The target is peptidyl-prolyl cis-trans isomerase C.

Target sequence: MAKTAAALHILVKEEKLALDLLEQIKNGADFGKLAKKHSICPSGKRGGDLGEFRQGQMVPAFDKVVFSCPVLEPTGPLHTQFGYHIIKVLYRN

Starting nanobody sequence, numbered sequentially along the chain: QLQLVESGGGLVQAGGSMRLSCAASRNIAYYLVGWHRQAPGKQRELVAKIFIDDTDYADSVKGRFTISRDNTKNTVYLQMNSLKVEDTAVYYCAAQEPGRRPLYWGQGTQVTVSS

This is the structural model for those sequences.
Amino acid sequence: MAKTAAALHILVKEEKLALDLLEQIKNGADFGKLAKKHSICPSGKRGGDLGEFRQGQMVPAFDKVVFSCPVLEPTGPLHTQFGYHIIKVLYRN
Amino acid sequence: QLQLVESGGGLVQAGGSMRLSCAASRNIAYYLVGWHRQAPGKQRELVAKIFIDDTDYADSVKGRFTISRDNTKNTVYLQMNSLKVEDTAVYYCAAQEPGRRPLYWGQGTQVTVSS
């Protein structure tokens, strides 16, 4: 069966902001509230919730991180053509 | 399913202007949208892209082309000024949801610049 994952996500344009948000999340800040405030991705309106997706549905760099990083560990920043991503995998199947 | 339809192409004299439109079947305000072109015998190349308020252009068109959007119409535009014969190509609109792999493509519109 194809692998799946669910994750929370924040996308911002500037690395400095991404690093600051990541540090805040690691120190206990609510990921969802920061996503609603700062994320430029449509999922930001849903607290960064991407729902469940299959391996291969995200750009390769994002996909690699999601299927290799520790579950529930805020991870990033990941730089892509869209900006800087913060990712928190909720589960993988 | 996102659908994209390009329009506005045609024949224009060198030095002239033309505006292309890319109409989307739904809201694309947060998509990365790009104009690409393919001249005969060449590979398709990115000409301009817009993401939120950030724009970027190929060196060959900087200062002559402007990408813009009207989110109330789900439409992205390419204003082409000071057209050159080498701008002759089929122009394609492409859209990509942030972070997602697939690109959605239109069918293209022919631009022919005559000397």
């Amino acid at each position: 069966m194809a692998k799946t994952a669910a994750a929370l996500h924040i996308l911002v344009k500037e690395e400095k902001l991404a690093l600051d948000l990541l540090e805040q999340i690691k120190n206990g800040a609510d990921f969802g509230k920061l996503a609603k405030k700062h994320s430029i991705c449509p999922s930001g309106k849903r607290g960064g919730d991407l729902g469940e997706f299959r391996q291969g549905q995200m750009v390769p760099a994002f996909d690699k991180v999601v299927f290799s990083c520790p579950v529930l560990e805020p991870t990033g920043p990941l730089h892509t053509q869209f900006g800087y991503h913060i990712i928190k995998v909720l589960y993988r199947n | 399913q996102l659908q994209l339809v390009e329009s506005g192409g045609g024949l224009v004299q060198a030095g002239g202007s033309m505006r292309l439109s890319c109409a989307a079947s739904r809201n694309i305000a947060y998509y990365l949208v790009g104009w690409h072109r393919q001249a005969p015998g060449k590979q398709r190349e990115l000409v301009a892209k817009i993401f939120i308020d950030d724009t970027d252009y190929a060196d060959s068109v900087k200062g002559r082309f402007t990408i813009s959007r009207d989110n109330t119409k789900n439409t992205v535009y390419l204003q082409m000024n000071s057209l050159k014969v080498e701008d002759t190509a089929v122009y394609y609109c492409a859209a990509q949801e942030p972070g997602r792999r697939p690109l959605y493509w239109g069918q293209g519109t022919q631009v022919t610049v005559s000397s």

All structures here are computer models, and the effects on binding are predicted from them rather than measured.

The first design makes the replacements G99S/R100D in the nanobody's CDR3 loop, and the calculation disfavors it. In the starting sequence, our baseline, G99 forms a backbone hydrogen bond with target V59, while R100 rests against target M58. Aspartate may be too short and polar to cover that methionine, but the variant cannot be placed reliably on the target, so the cause stays open.

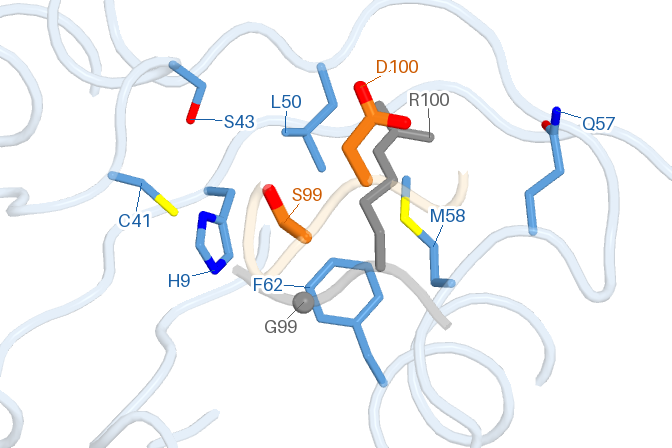
G99S/R100D, with old side chains in gray, new ones in orange, and target residues including Q57, M58 and F62 in blue. The close-ups each come from a single predicted structure, whose polar contacts are dashed; the discussion ignores those that don't recur across predictions.

P98H/R100L gives a predicted loss. The baseline's P98 sits against target L11 and F82, a greasy surface that may suit a polar histidine poorly. No dependable binding mode emerges to show which replacement is responsible.

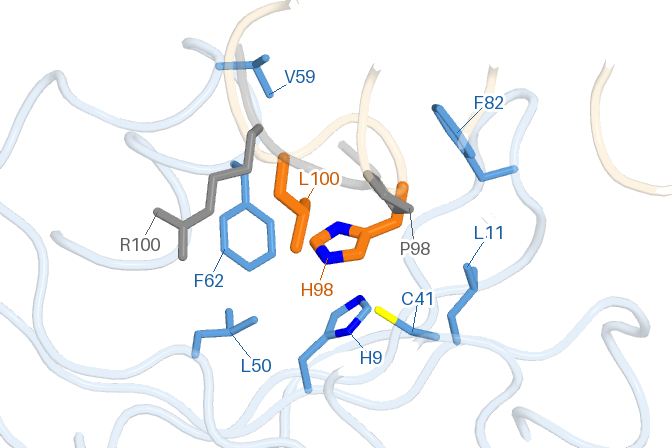
P98H/R100L near target L11, C41, V59 and F82.

E97L/R101V is expected to hurt. Binder E97 only grazes target F82, whereas the backbone of R101 hydrogen-bonds to that of target Q57. Valine could make the same bond in principle, but its branching may alter the loop's shape. The modelled complex is too uncertain to tell.

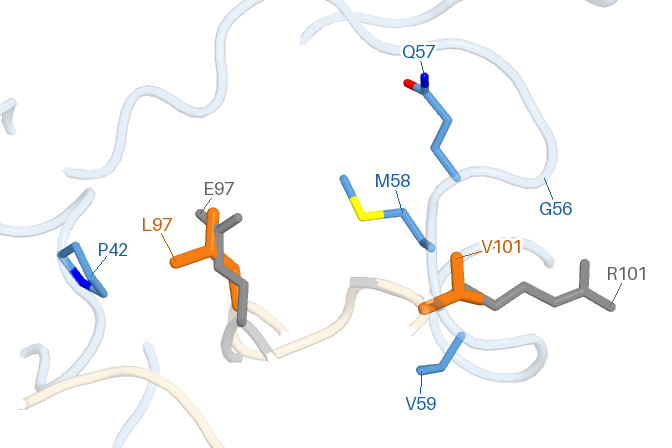
E97L/R101V with target P42 and the stretch from G56 to V59.

For D54F/P98L, the predicted effect is negative. D54, in the binder's CDR2, forms a salt bridge with target K13 that phenylalanine cannot make, and leucine at 98 gives up proline's rigid ring. Either could matter, and the new contacts are unresolved.

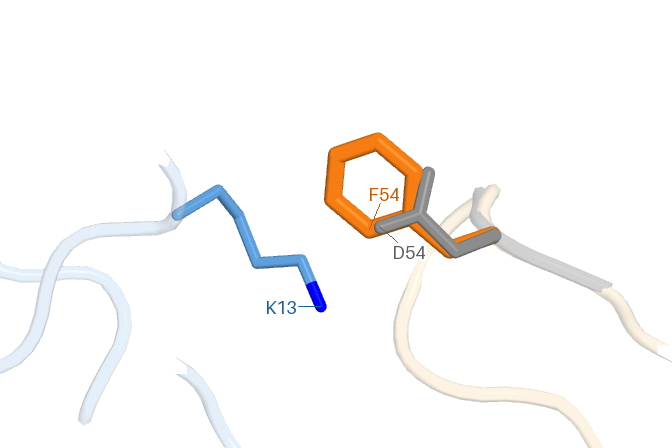
D54F beside target K13, laid onto the baseline's pose.

Y30F/G99S leaves predicted binding about the same. In CDR1, the ring at 30 loses its hydroxyl and shifts from target P42 to I40, while binder P98 picks up P42. S99 keeps the backbone bond to target V59, touches F62 and hydrogen-bonds to H85. There is evidently room for a side chain at 99, although these added contacts bring no net benefit and the baseline stays.

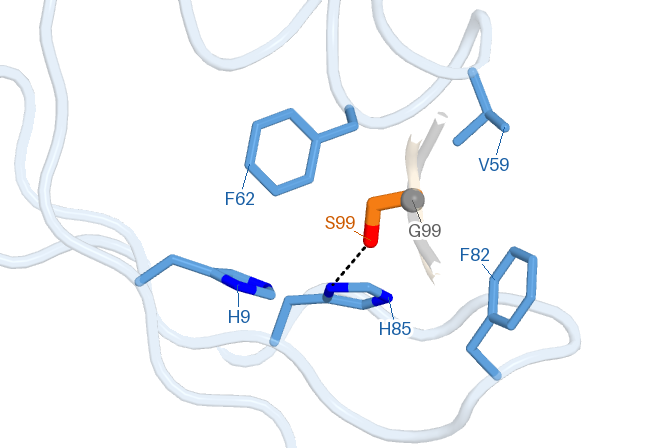
G99S among target H9, V59, F62 and H85.

The calculation disfavors R100K/R101P. Lysine preserves the charge and long chain of the arginine lying on target M58. Proline is more drastic: it restricts the backbone and lacks an amide hydrogen, which could disturb the pairing with target Q57. That remains an inference, since the variant has no trustworthy placement.

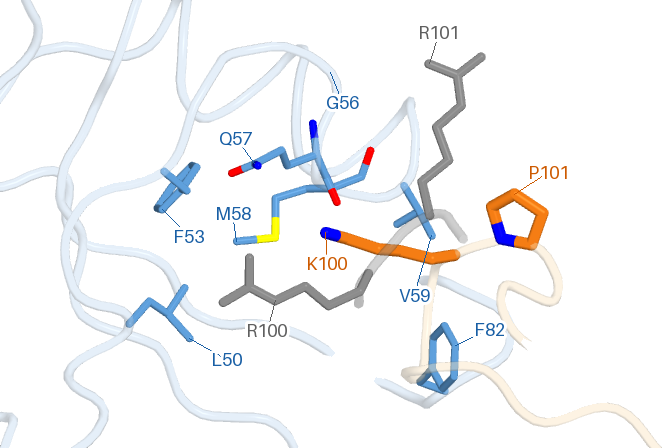
R100K/R101P overlaid on the baseline's pose, near target Q57, M58 and V59.

D54V/P98M comes out as a predicted loss. Again the binder gives up the negative charge facing target K13, along with the proline next to target L11 and F82. Methionine is chemically reasonable for that nonpolar surface, but the model does not establish where it would go.

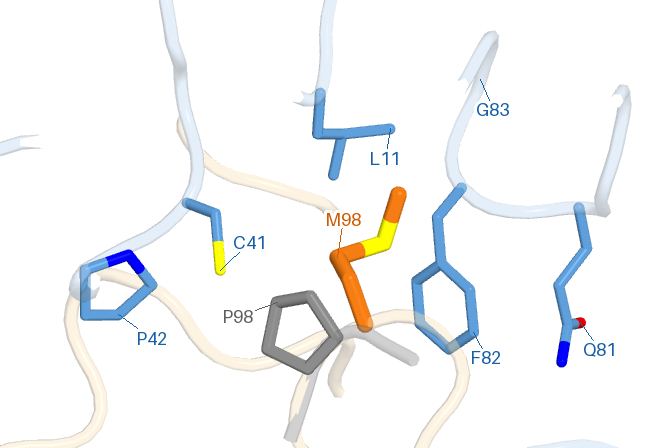
P98M on the baseline's pose, with target L11, C41, P42 and F82.

With E97W/R101M, the predicted effect is negative. A bulky tryptophan replaces a binder residue that hardly reaches target F82, and the residue paired with target Q57 loses its charge. Both could change how CDR3 settles, though the binding geometry is too doubtful to supply an explanation.

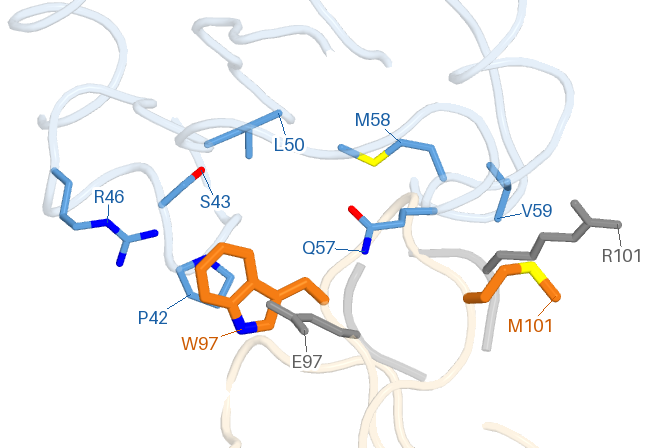
E97W/R101M with target P42, R46, Q57 and M58.

Y30F/F51E is disfavored by the calculation. Binder Y30 touches target P42, and F51, in CDR2, lies against target L11, I40 and F82. The variant finds no convincing fit. Because Y30F appeared earlier in a neutral design, suspicion falls on F51E, which would put a charge against three hydrophobic side chains.

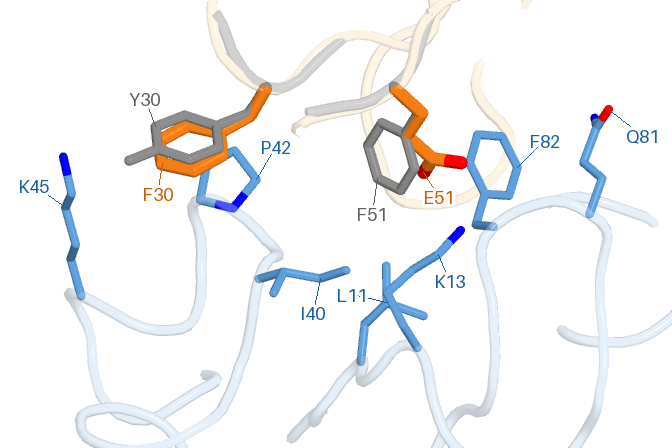
Y30F/F51E superimposed on the baseline's pose, near target L11, I40, P42 and F82.

D54E/R101K is essentially neutral in the calculation. E54 maintains the salt bridge to target K13, K101 maintains the backbone bond to target Q57, and binder I52 gains a contact with target I40. Preserving charge and bonding seems to be tolerated at both positions, but neither replacement is carried forward.

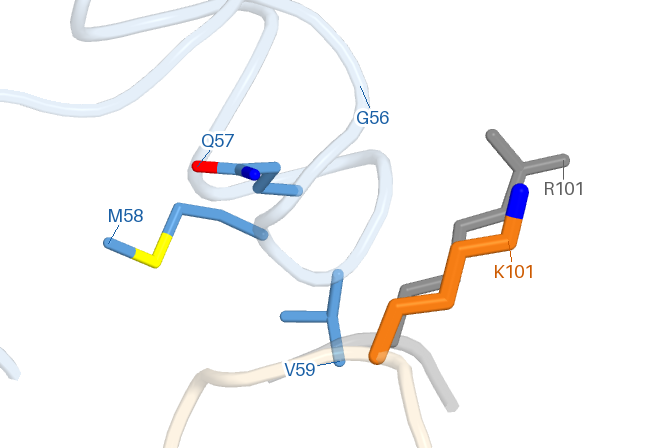
R101K alongside target G56, Q57, M58 and V59.

Q96Y/G99L is expected to hurt binding. Q96, in CDR3, hydrogen-bonds to target Q81 and leans on F82, an arrangement that a larger, stiffer tyrosine may not reproduce. Leucine adds bulk where the binder's backbone meets target V59. Without a reliable model of the complex, this design cannot separate the two effects.

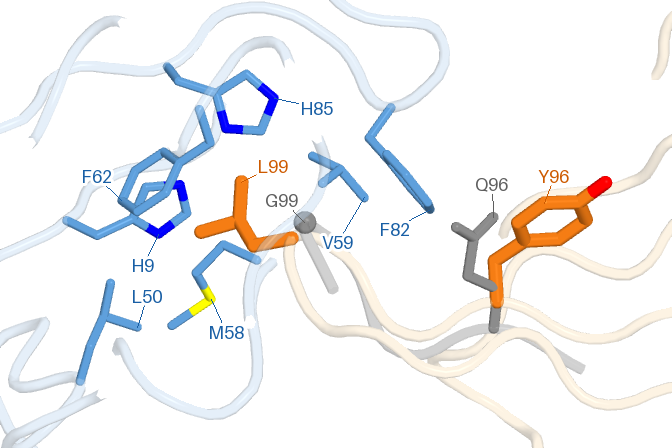
Q96Y/G99L with target H9, V59, F62, F82 and H85.

F51I/G99K brings a predicted loss. Isoleucine keeps position 51 hydrophobic but removes the broad ring facing target L11, I40 and F82. Lysine at 99 may bury a charge near target F62, where serine reached earlier. These are chemical guesses, as the variant's position on the target is unsettled.

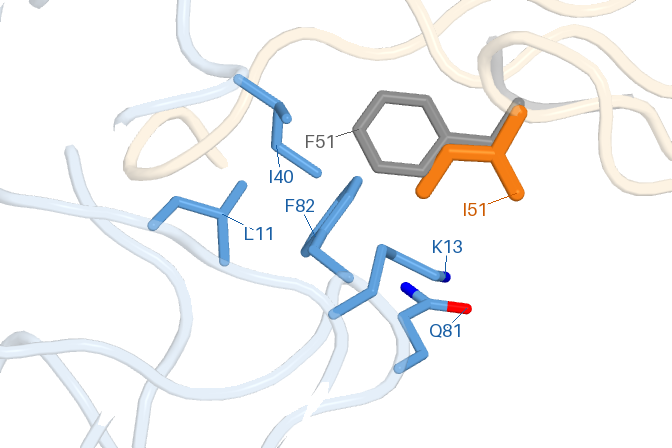
F51I laid onto the baseline's pose, near target L11, I40 and F82.

P98I/G99L produces a large predicted gain and becomes the new baseline. L99 retains the backbone bond to target V59 and now nestles among target H9, L50, F62 and H85, apparently filling a pocket that glycine leaves empty. I98 stays on target L11 and trades F82 for C41. In CDR2, the contact with target I40 passes from binder F51 to I52.

Burying a leucine is a plausible source of the gain, yet G99L was also part of the disfavored Q96Y/G99L design. Tyrosine may have masked its benefit there, or leucine may need I98 beside it. The credit belongs to the pair.

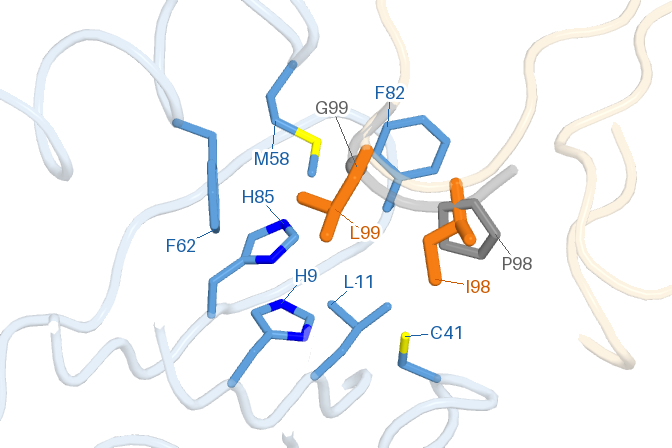
P98I/G99L among target H9, L11, C41, F62 and H85.

Against this baseline, I98Y/R100T is strongly disfavored by the calculation. Tyrosine may be too large for the spot that I98 occupies by target L11 and C41, while threonine offers much less chain than arginine to lay along target M58. The model no longer yields a credible binding arrangement.

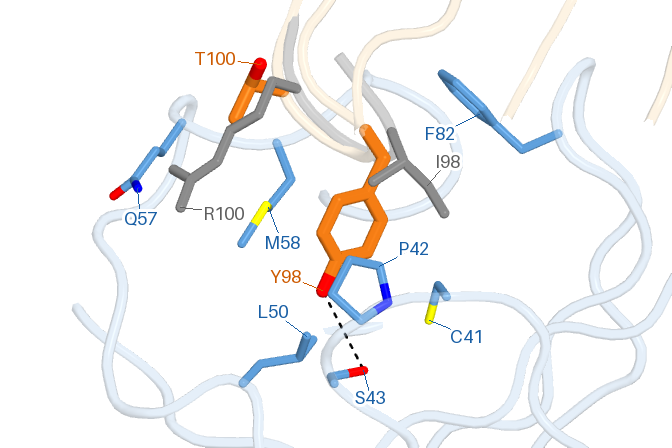
I98Y/R100T near target C41, P42, M58 and F82.

The predicted effect of Y30V/R101W is negative. V30 still touches target P42, and W101 keeps the backbone bond to target Q57. In the current baseline, however, R101 also hydrogen-bonds to the backbone of target G56 and rests on P60, and tryptophan does neither. Those losses, or the smaller side chain at 30, may outweigh binder F51's renewed contact with target I40.

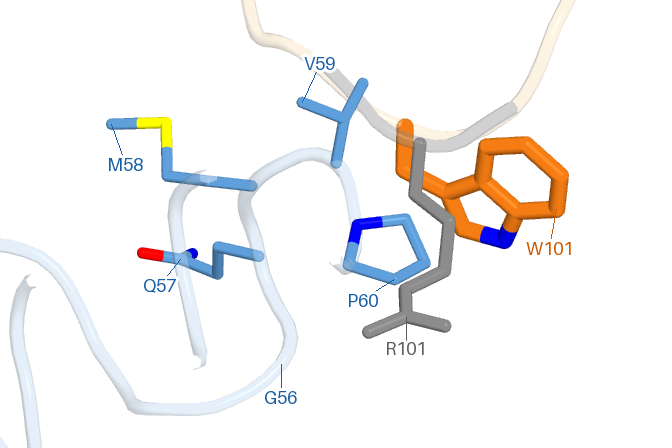
R101W beside target G56, Q57 and P60.

R100K/L103E is favored by the calculation, and both replacements join the baseline. K100 lies against target M58 just as arginine did, plausibly using the hydrocarbon part of its chain. Binder position 103, toward the end of CDR3, makes no consistent contact with the target as either leucine or glutamate. The contacts do not explain this gain.

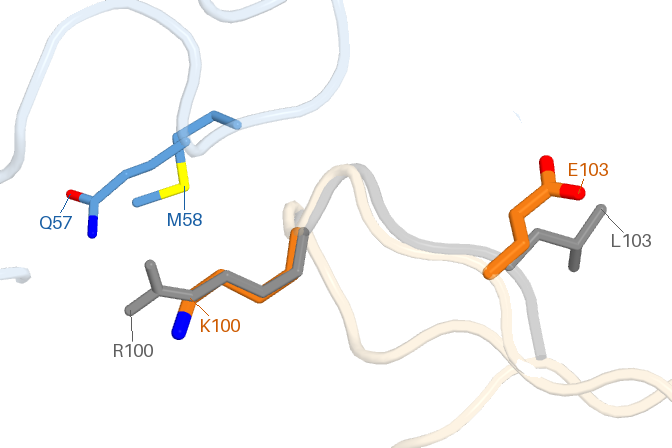
R100K/L103E with target Q57 and M58.

D56T/I98A results in a large predicted loss. Binder position 56, in CDR2, has no lasting hold on the target before or after. At 98, alanine gives up isoleucine's contacts with target L11 and C41 and touches F82 instead. Reduced hydrophobic coverage is the likelier cause, although an indirect effect of D56T cannot be excluded.

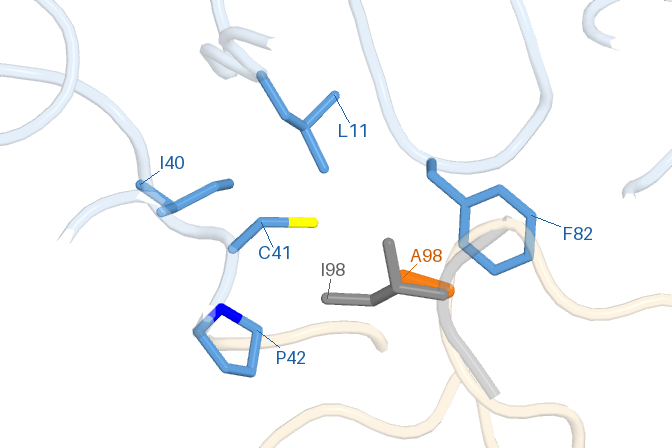
I98A with target L11, C41 and F82.

The best design overall carries P98I/G99L/R100K/L103E, all in CDR3. It is strongly favored over the starting nanobody by the calculation, and its interface is modelled with confidence.

Final sequence: QLQLVESGGGLVQAGGSMRLSCAASRNIAYYLVGWHRQAPGKQRELVAKIFIDDTDYADSVKGRFTISRDNTKNTVYLQMNSLKVEDTAVYYCAAQEILKRPEYWGQGTQVTVSS

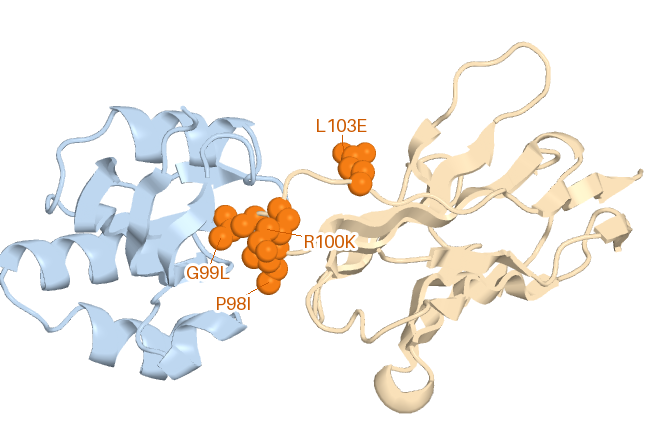
The final complex, with the target in pale blue, the binder in pale orange and the side chains of P98I/G99L/R100K/L103E as orange spheres.

For this target, the predictions favor a binder with two medium-sized aliphatic side chains in CDR3: isoleucine at 98 against target L11 and C41, and leucine at 99 among target H9, L50, F62 and H85. Backbone hydrogen bonds from binder 99 and 101 fasten the loop to target V59 and Q57. Long, positively charged residues suit both 100, which covers target M58, and 101. Glutamate at 103 accompanies lysine at 100 in the best design, with no clear role of its own.

Around that core, the favored interface keeps an aromatic ring at 30 by target P42, and hydrophobic residues at 32, 51 and 52 over target Q81, F82, L11 and I40. Glutamine at 96 hydrogen-bonds to target Q81, and an acidic residue at 54 pairs with target K13.

Because the replacements came in pairs, the warnings are tentative. The predictions argue against a tiny or aromatic residue at 98, a charge at 51 or 99, a bulky ring at 96, and losing the negative charge at 54 or the long, basic side chains at 100 and 101.